Replacements in a nanobody against a winged helix-turn-helix regulator from Streptomyces

Target, a winged helix-turn-helix transcriptional regulator from Streptomyces (possibly one domain of it): MGTLGGVTTAENDPRAPFEQLADDLREQIRSGDIAPGQKLPSVRELTERLGFASATVQKALRVLRGEGWIFTTGRGSFAHDPESPYGGSAPPVTAEQFAELKDQLTALTERVRSLEQRLPEHSGT
Starting design, a nanobody: QVQLQESGGGLVQAGGSLRLSCAASGSDLSTSHMGWYRQAPGKQREFVAISLIRGANYAGSVKGRFTISRDNAKNTVYLQMNSLEPEDTAVYYCNVQKSLVQYWGQGTQVTVSA

Predicted complex (target, then binder):
């Protein structure tokens, strides 16, 4: 980020638009500008207010959800609240870490199913 | 409460430049979004540019021609508009978004003559 005469200007940012938006929203939650448990603006509102394409907004929200910074219900997306029954006390994980864990869970589930099929389950009729 | 004062609009020939300013008074706005929207006659208000906490975003029609910047010490956002075209003619509105609340200025007229 560059500074010109005491005025801050945005410089080239190598991050994709969804990463920039996710980082921005994450910082608002971290700073308290979006309070724990507070409802985030909708995809439409974020698109209209910040000028990002709808797909970009949706991807940013998916990243934040995967990291645990927000959670989603039938009423919308909400900033993480440690006191919420849906929230936890664990630190957020990255989207990459979450995807890796999901892949490991899938693989483990398949192994369990395979082992269950090899067990003698026919205990008489 | 946030109060906004816009300035810098006016009449300019195509290819020219203008710099809009919007001074905000009130609380510390360093973590707010500050930006610009515009409304041409008979059209809906449209997004122009926004200064995020870290970074900025621009409408496709102005990218490369307009530059948004801010001075957090003065709670002021600027829009440098270069290579102006007649289709940029509109009332330009300053916008501040703090804690998900939006504040709007009264608007400043920008007219670009052919």
């Amino acid at each position: 980020m560059g500074t010109l005469g005491g005025v801050t200007t945005a410089e080239n940012d190598p991050r994709a638009p969804f990463e920039q938006l996710a980082d921005d929203l994450r910082e608002q939650i971290r700073s308290g500008d979006i309070a724990p448990g507070q409802k985030l603006p909708s995809v439409r509102e974020l698109t209209e207010r910040l000028g990002f394409a709808s797909a970009t907004v949706q991807k940013a929200l998916r990243v934040l959800r995967g990291e645990g910074w927000i959670f989603t219900t039938g009423r919308g997306s909400f900033a993480h609240d440690p006191e919420s029954p849906y929230g936890g006390s664990a630190p957020p994980v990255t989207a990459e870490q979450f995807a890796e864990l999901k892949d490991q869970l899938t693989a483990l589930t398949e192994r369990v199913r395979s082992l269950e099929q090899r067990l003698p389950e026919h205990s008489g009729t | 409460q946030v109060q906004l004062q816009e300035s810098g609009g006016g009449l300019v020939q195509a290819g020219g430049s203008l710099r809009l300013s919007c001074a905000a008074s009130g609380s510390d706005l360093s973590t707010s979004h500050m930006g610009w929207y515009r409304q041409a006659p008979g059209k809906q208000r449209e997004f122009v540019a926004i200064s995020l906490i870290r970074g900025a975003n621009y409408a496709g029609s102005v990218k490369g021609r307009f530059t948004i910047s801010r001075d957090n010490a003065k709670n002021t956002v600027y829009l440098q508009m270069n290579s102006l075209e007649p289709e940029d003619t509109a009332v330009y509105y300053c916008n501040v978004q703090k804690s998900l609340v939006q504040y709007w200025g009264q608007g400043t007229q920008v007219t670009v003559s052919a």

Residues of both chains are numbered in sequence along the chains shown. Proteins with this fold typically bind DNA. The structures described here, and the direction of every change in binding, came from computation and were not checked by measurement.

In the starting model, the nanobody covers a patch built from two helical stretches of the target and the loops beside them. One stretch brings the acidic residues D23, D24 and E27 along with Q28. The other brings E48, R49 and L50, followed by G51 and F52. A loop with D33, I34, Q38 and P41 borders one side, and the N-terminal residues V7, T8 and T9 border another. The site is therefore mixed, with a greasy centre around L50 and F52, acidic groups nearby and a basic residue at R49.

All three binder loops take part. In CDR1, T31 hydrogen-bonds to target D33, and H33 to D24 and Q28. In CDR2, I50 and L52 rest on L50, R54 pairs with D23, and N57 hydrogen-bonds to the backbone of L50 and G51. In CDR3, Q97 and Q102 lie against R49, K98 pairs with D33, and L100 sits among I34, Q38 and P41. Framework residues Y37 and F47 add contacts around R49, L50 and G51. The starting design is the first incumbent, and each design below is compared with the incumbent of its moment.

1. The first design carried Q102M, at the end of CDR3. Its predicted affinity was about level with the incumbent's, so the starting design stayed in place. Q102 lay against target R49, and M102 did the same. Exchanging a polar side chain for a greasy one of similar length left the modelled contact as it was, which probably explains the flat result.

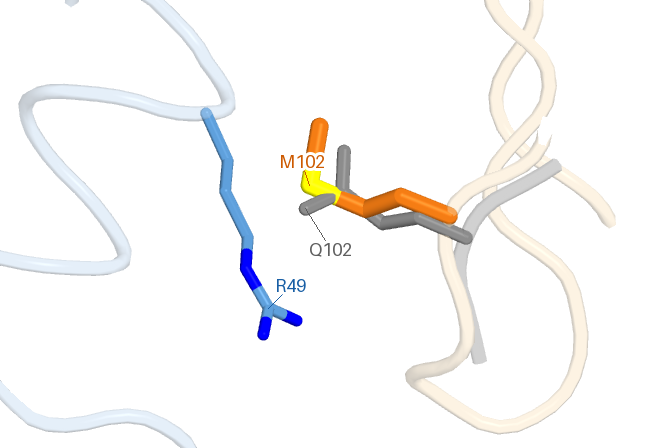
Close-up of Q102M beside target R49, with the old side chain in gray, the new one in orange and the target's residue in blue. Here and below, any dashes link polar atoms that lie close in one sampled model; the text follows the consensus of the predictions, so the two can differ.

2. R54Y, in CDR2, came next. No real change in computed binding followed, and the incumbent was kept. R54 had formed a salt bridge with target D23. Y54 gave that up, but lay against D23 and E27, while its backbone hydrogen-bonded to R15. The new contacts may simply have offset the lost charge pair.

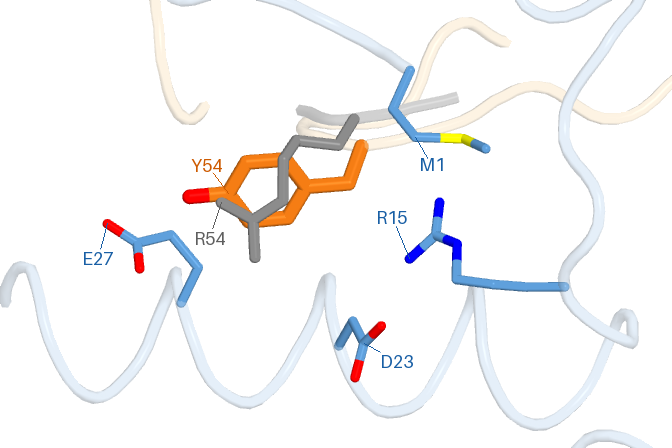
Close-up of R54Y with target residues M1, R15, D23 and E27.

3. This design joined two neighbouring CDR2 replacements, A56S + N57V. Together they were computed to be strongly unfavorable, and the incumbent remained. A56 had only grazed A10 and Q20, whereas N57 had hydrogen-bonded to the backbone of target L50 and G51 and rested on F52. Valine cannot make such side-chain hydrogen bonds, which may have contributed. The variant's own placement was too uncertain to read, however, and the pair does not show which replacement did the harm.

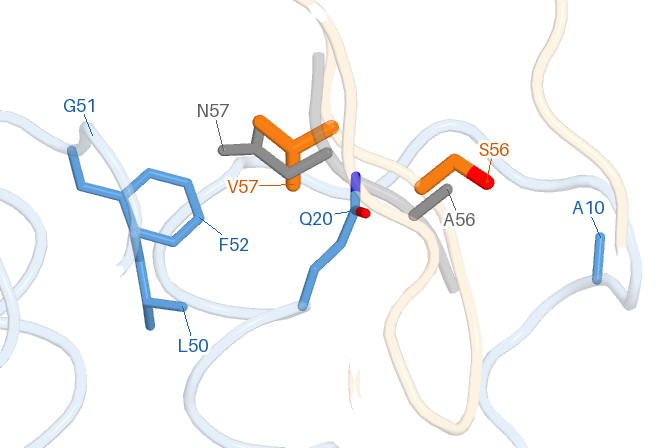
Close-up of A56S and N57V with target residues A10, Q20, L50, G51 and F52.

4. L52K placed a lysine in the middle of CDR2. Predicted affinity fell by a large margin, and the design was set aside. L52 had nestled against target D24, L50 and F52. The model could not place K52 reliably, so its new contacts are unknown. A likely reason is that a charged side chain is poorly suited to the greasy surface of L50 and F52, even with D24 close by.

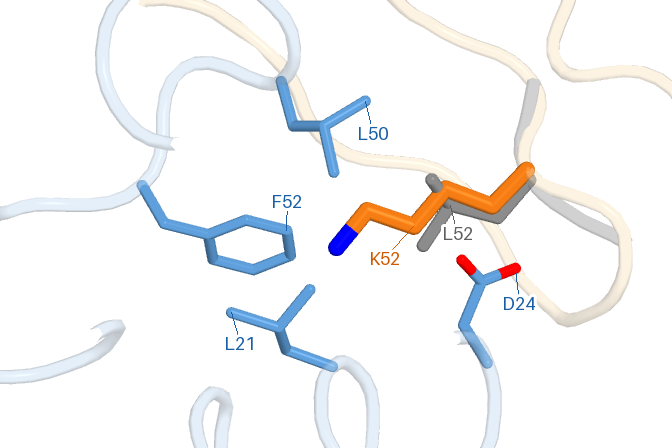
Close-up of L52K, laid onto the earlier design's pose, with target residues L21, D24, L50 and F52.

5. T31S trimmed a side chain in CDR1. Computed binding neither rose nor dropped appreciably, and the incumbent held. S31 kept the hydrogen bond to target D33 that T31 had made, as expected of another small hydroxyl side chain. Elsewhere, the salt bridges from R54 to D23 and from K98 to D33 were missing from the new model, yet the prediction hardly moved.

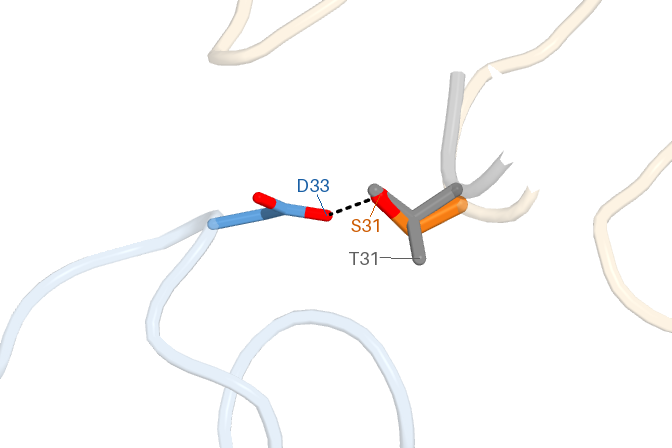
Close-up of T31S with target residue D33.

6. R54H returned to the CDR2 position tried in the second design. It was predicted to boost binding, and it became the new incumbent. R54 had paired with target D23. H54 lost that salt bridge, and its listed contact was a hydrogen bond from its backbone to R15. Nothing in these contacts clearly accounts for the gain, since an apparently favorable charge pair had been removed.

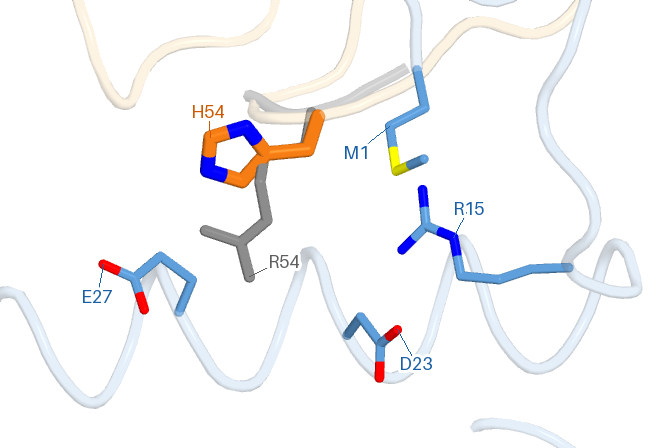
Close-up of R54H with target residues M1, R15, D23 and E27.

7. Q97R, made on the H54 incumbent, changed a CDR3 residue facing target R49. A large predicted loss resulted, and the incumbent stayed. Q97 had hydrogen-bonded to the backbone of R49 and lain along its side chain. R97 still lay there, but now set one positive charge close to another, and that repulsion is the probable cause. L100 also lost its contacts with I34 and P41, and Q102 its contact with R49, while L52 gained one with L50.

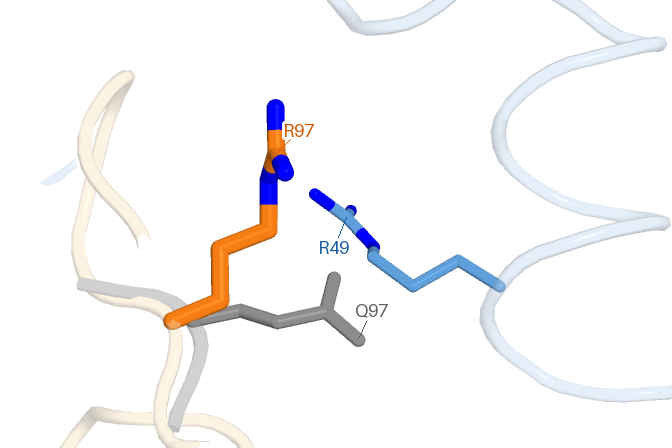
Close-up of Q97R beside target R49, with the old binder laid onto the new pose.

8. L100I altered the branching of a greasy side chain in CDR3. It was computed to be unfavorable, and the incumbent was retained. L100 had filled a space lined by target I34, Q38 and P41. I100 kept P41 and the backbone hydrogen bond to R49, but lost touch with I34 and Q38. S99 picked up a hydrogen bond to Q38. Isoleucine is as greasy as leucine, so the difference presumably lies in shape.

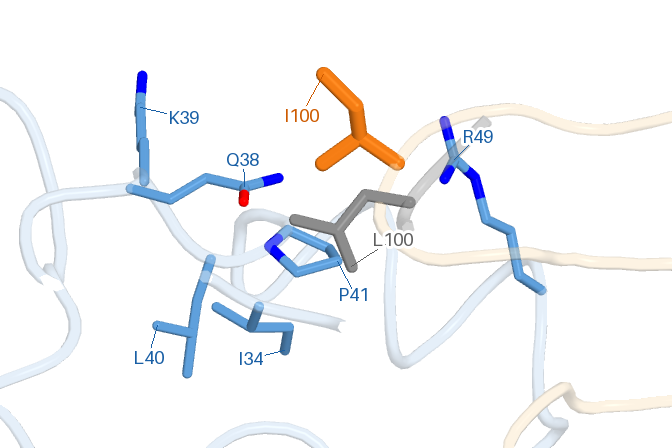
Close-up of L100I with target residues I34, Q38, K39, L40, P41 and R49.

9. L52Y put an aromatic residue at the CDR2 position where lysine had been tried. Computed binding went down sharply, and the incumbent was unchanged. L52 had rested on target D24 and F52. Y52 could not be placed with confidence, so its contacts cannot be compared. The tyrosine is both larger and more polar than leucine, and either property may be unwelcome here.

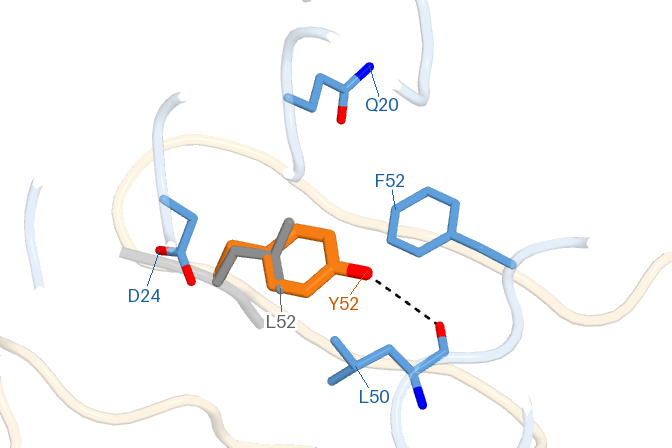
Close-up of L52Y with target residues Q20, D24, L50 and F52.

10. I50T + N57R changed both ends of the CDR2 contact surface. The pair brought a large fall in predicted affinity and was not carried forward. T50 still touched target L50, as I50 had, but with a smaller and more polar side chain. R57 kept a hydrogen bond to the backbone of G51 and the contact with F52, but lost the bond to the backbone of L50. Weaker greasy contact and that lost bond are both plausible causes, which this pair cannot separate.

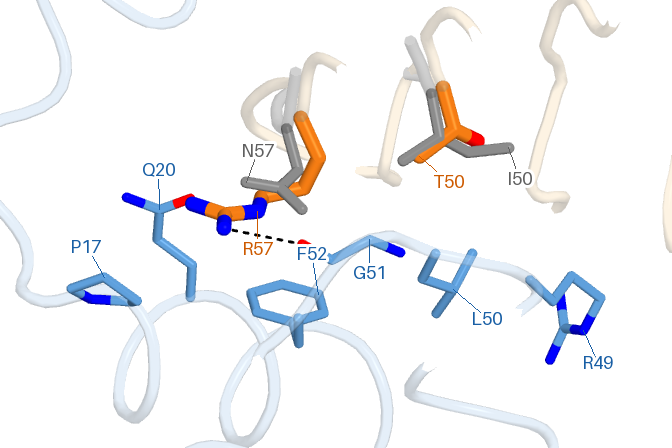
Close-up of I50T and N57R with target residues P17, Q20, R49, L50, G51 and F52.

11. I50L tested position 50 alone. It was predicted to diminish binding severely, and the incumbent stood. Both I50 and L50 of the binder lay against the target's own L50, so the listed contact did not change. The two side chains are equally greasy and similar in size. The contacts therefore do not explain the loss, though it hints that side-chain shape matters here.

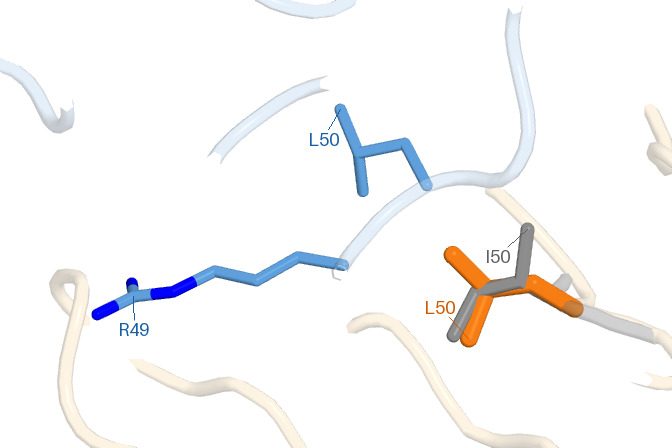
Close-up of I50L with target residues R49 and L50.

12. H54F replaced the histidine that the incumbent carried in CDR2. Predicted affinity fell, and H54 was kept. F54 preserved the backbone hydrogen bond to target R15 and spread over D23, D24 and E27, which H54 had not done. More contact did not help. One likely reason is that a purely greasy ring has little to offer a cluster of acidic residues.

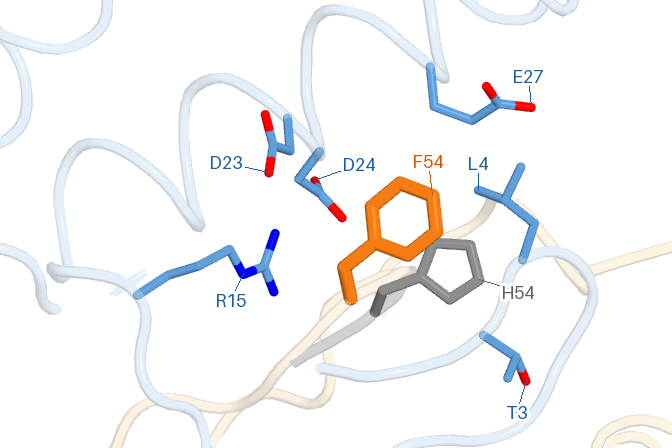
Close-up of H54F with target residues T3, L4, R15, D23, D24 and E27.

13. I50D + A56V combined an acidic residue and a larger greasy one in CDR2. The outcome was a large predicted loss, leaving the incumbent as it was. I50 had lain against target L50, while A56 had only grazed A10 and Q20. Neither new side chain was placed dependably. A charged aspartate facing a leucine is an obvious suspect, but the share due to A56V remains unknown.

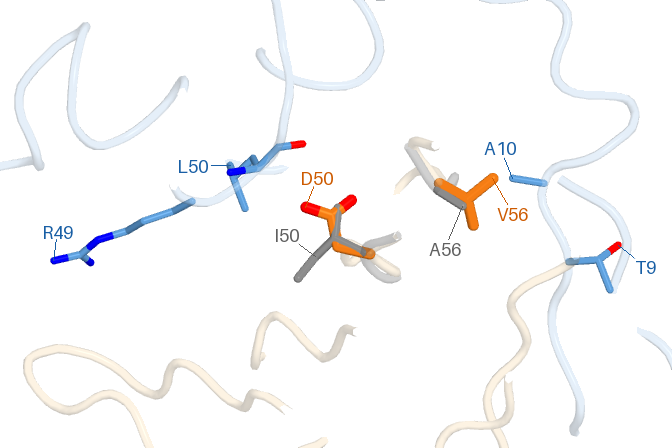
Close-up of I50D and A56V, laid onto the earlier design's pose, with target residues T9, A10, R49 and L50.

14. T31F placed an aromatic ring in CDR1, where serine had been tried. Predicted affinity rose, and this design became the incumbent, now carrying F31 and H54. In the preceding incumbent, T31 had only brushed target Q28, S31 and D33. F31 lay against E27, S31 and D33, and its backbone hydrogen-bonded to Q28. H33 also came to rest on Q28, and Y37 gained a hydrogen bond to the backbone of E48. The larger ring probably helped by covering more of the surface.

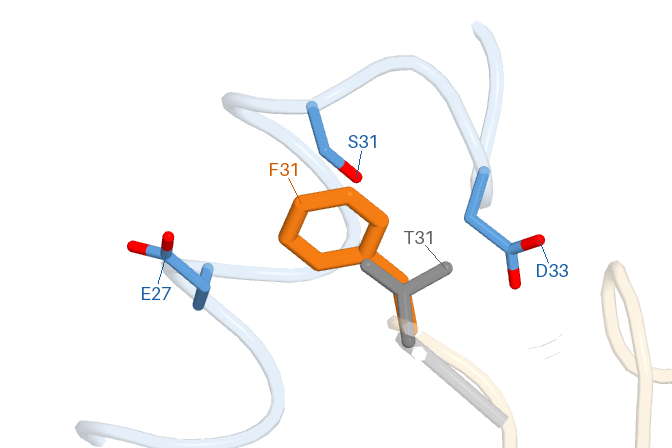
Close-up of T31F with target residues E27, S31 and D33.

15. Q97W brought a large aromatic residue to the CDR3 position facing target R49. It was computed to be unfavorable, and the incumbent was kept. W97 reached P41, L46, R49 and L50, a wider surface than Q97 had covered, but lost the hydrogen bond to the backbone of R49. Y37 lost its bond to the backbone of E48, and L100 its backbone bond to R49. The added bulk may have disturbed these neighbours.

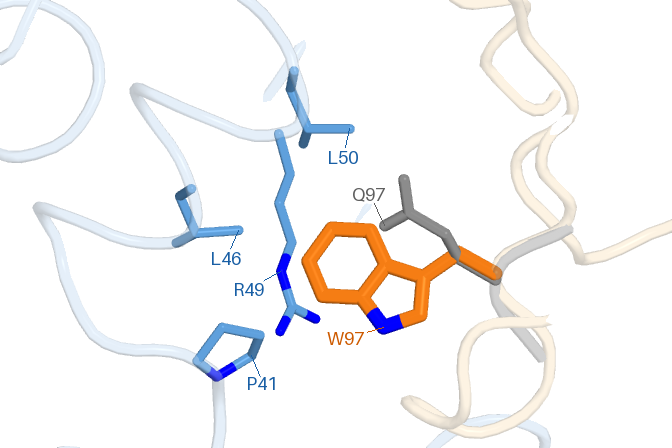
Close-up of Q97W with target residues P41, L46, R49 and L50.

16. G55T + L100I paired a new CDR2 replacement with one tried before in CDR3. Computed binding went down by a wide margin, and the incumbent remained. T55 only skimmed target A10, D13 and Q20. I100 touched L40 and P41 but lost I34 and Q38, much as it had when tested alone. Hydrogen bonds from Y37, H54 and Q97 also disappeared. L100I had already been unfavorable by itself, so its poorer fit probably contributed, but the part played by G55T is unresolved.

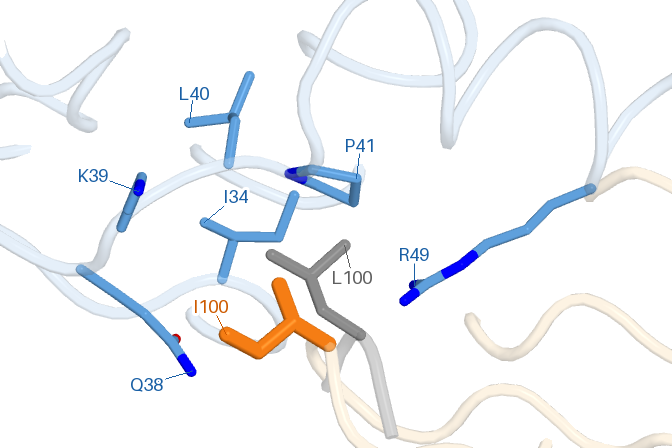
Close-up of L100I with target residues I34, Q38, K39, L40, P41 and R49.

17. G55K tested position 55 alone. The prediction was essentially flat, and the incumbent was not replaced. G55 had scarcely met target D13, while K55 hydrogen-bonded to Q20 and lay against it. Against that, Y37 lost its bond to the backbone of E48, H54 its backbone bond to R15, and Q97 its bond to the backbone of R49. The new contact may have been cancelled by these losses.

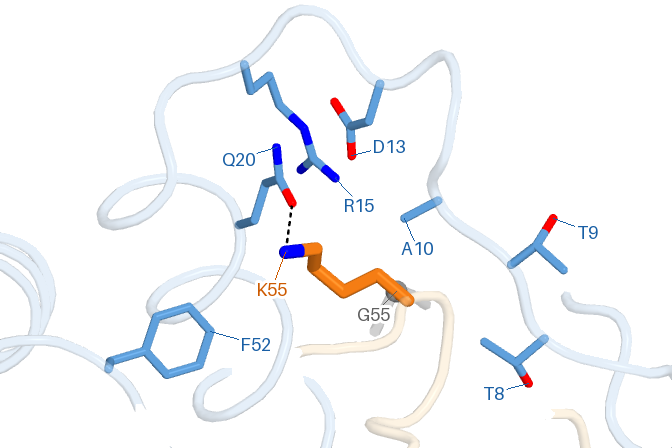
Close-up of G55K with target residues T8, T9, A10, D13, R15, Q20 and F52.

18. H33F + G55A changed CDR1 and CDR2 together. A predicted gain followed, and the design became the incumbent. H33 had hydrogen-bonded to target D24 and lain against D24, Q28 and L50. F33 gave up that bond but kept those neighbours and added L25. A55 rested on Q20, and its backbone hydrogen-bonded to D24. L52 reached L21, and H54 shifted its backbone bond from R15 to D24. Greasier contact in both loops is a reasonable explanation, but neither replacement can be credited alone.

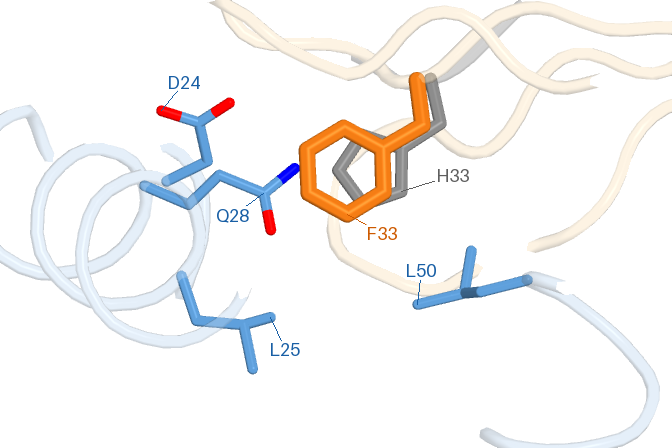
Close-up of H33F with target residues D24, L25, Q28 and L50.

The last incumbent is the best design of the run. It carries T31F, H33F, R54H and G55A, and it shows a large predicted gain over the starting design.

Final design: QVQLQESGGGLVQAGGSLRLSCAASGSDLSFSFMGWYRQAPGKQREFVAISLIHAANYAGSVKGRFTISRDNAKNTVYLQMNSLEPEDTAVYYCNVQKSLVQYWGQGTQVTVSA

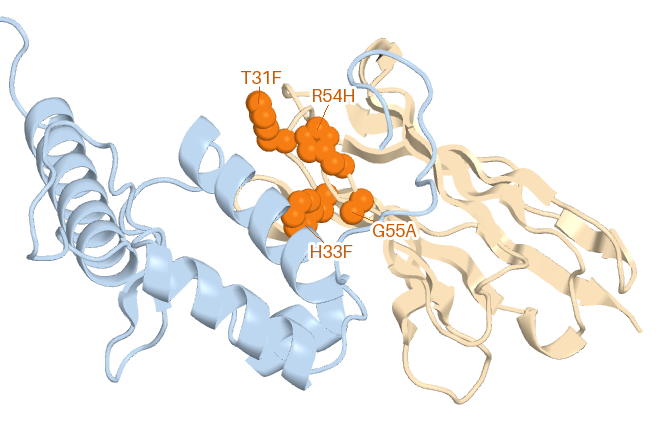
The whole final complex, with the target in pale blue, the binder in pale orange and the side chains that differ from the start as orange spheres.

What this target wants from a binder

The predictions favor a greasy core in CDR1 and CDR2, closely fitted to the target's helices. At position 31 an aromatic ring did better than a small hydroxyl side chain, covering E27, S31 and D33. Phenylalanine at 33 also looks suitable beside L25 and L50, although it was tried only together with G55A. Position 50 favors isoleucine: leucine alone was strongly unfavorable, and threonine and aspartate each failed in a pair. Position 52 favors leucine, with lysine and tyrosine both predicted to cost a great deal.

The edges call for more polar choices. At position 54, facing the acidic patch, histidine was preferred to arginine and phenylalanine, and tyrosine merely matched arginine. Neither a charge pair nor extra contact was enough to predict the outcome there. At position 97, beside R49, glutamine is the safest choice tested. Arginine brings like charges together, and tryptophan was unfavorable despite its wider reach. Position 100 favors leucine, which reaches I34, Q38 and P41 better than isoleucine does.

Some lessons are less certain. Asparagine at 57 is worth keeping for its hydrogen bonds to the backbone of L50 and G51, but its replacements were tested only in pairs. The same caution applies to alanine at 56. Position 55 tolerated lysine, while the effects of alanine and threonine there were never isolated. Position 102 accepted methionine as readily as glutamine. Y37, F47 and K98 hold contacts in the final model, but none was varied, so their importance is untested.

On the whole, the predictions advise against putting charge or extra bulk into the CDR2 core, placing positive charge next to R49, or assuming that more contact means tighter binding.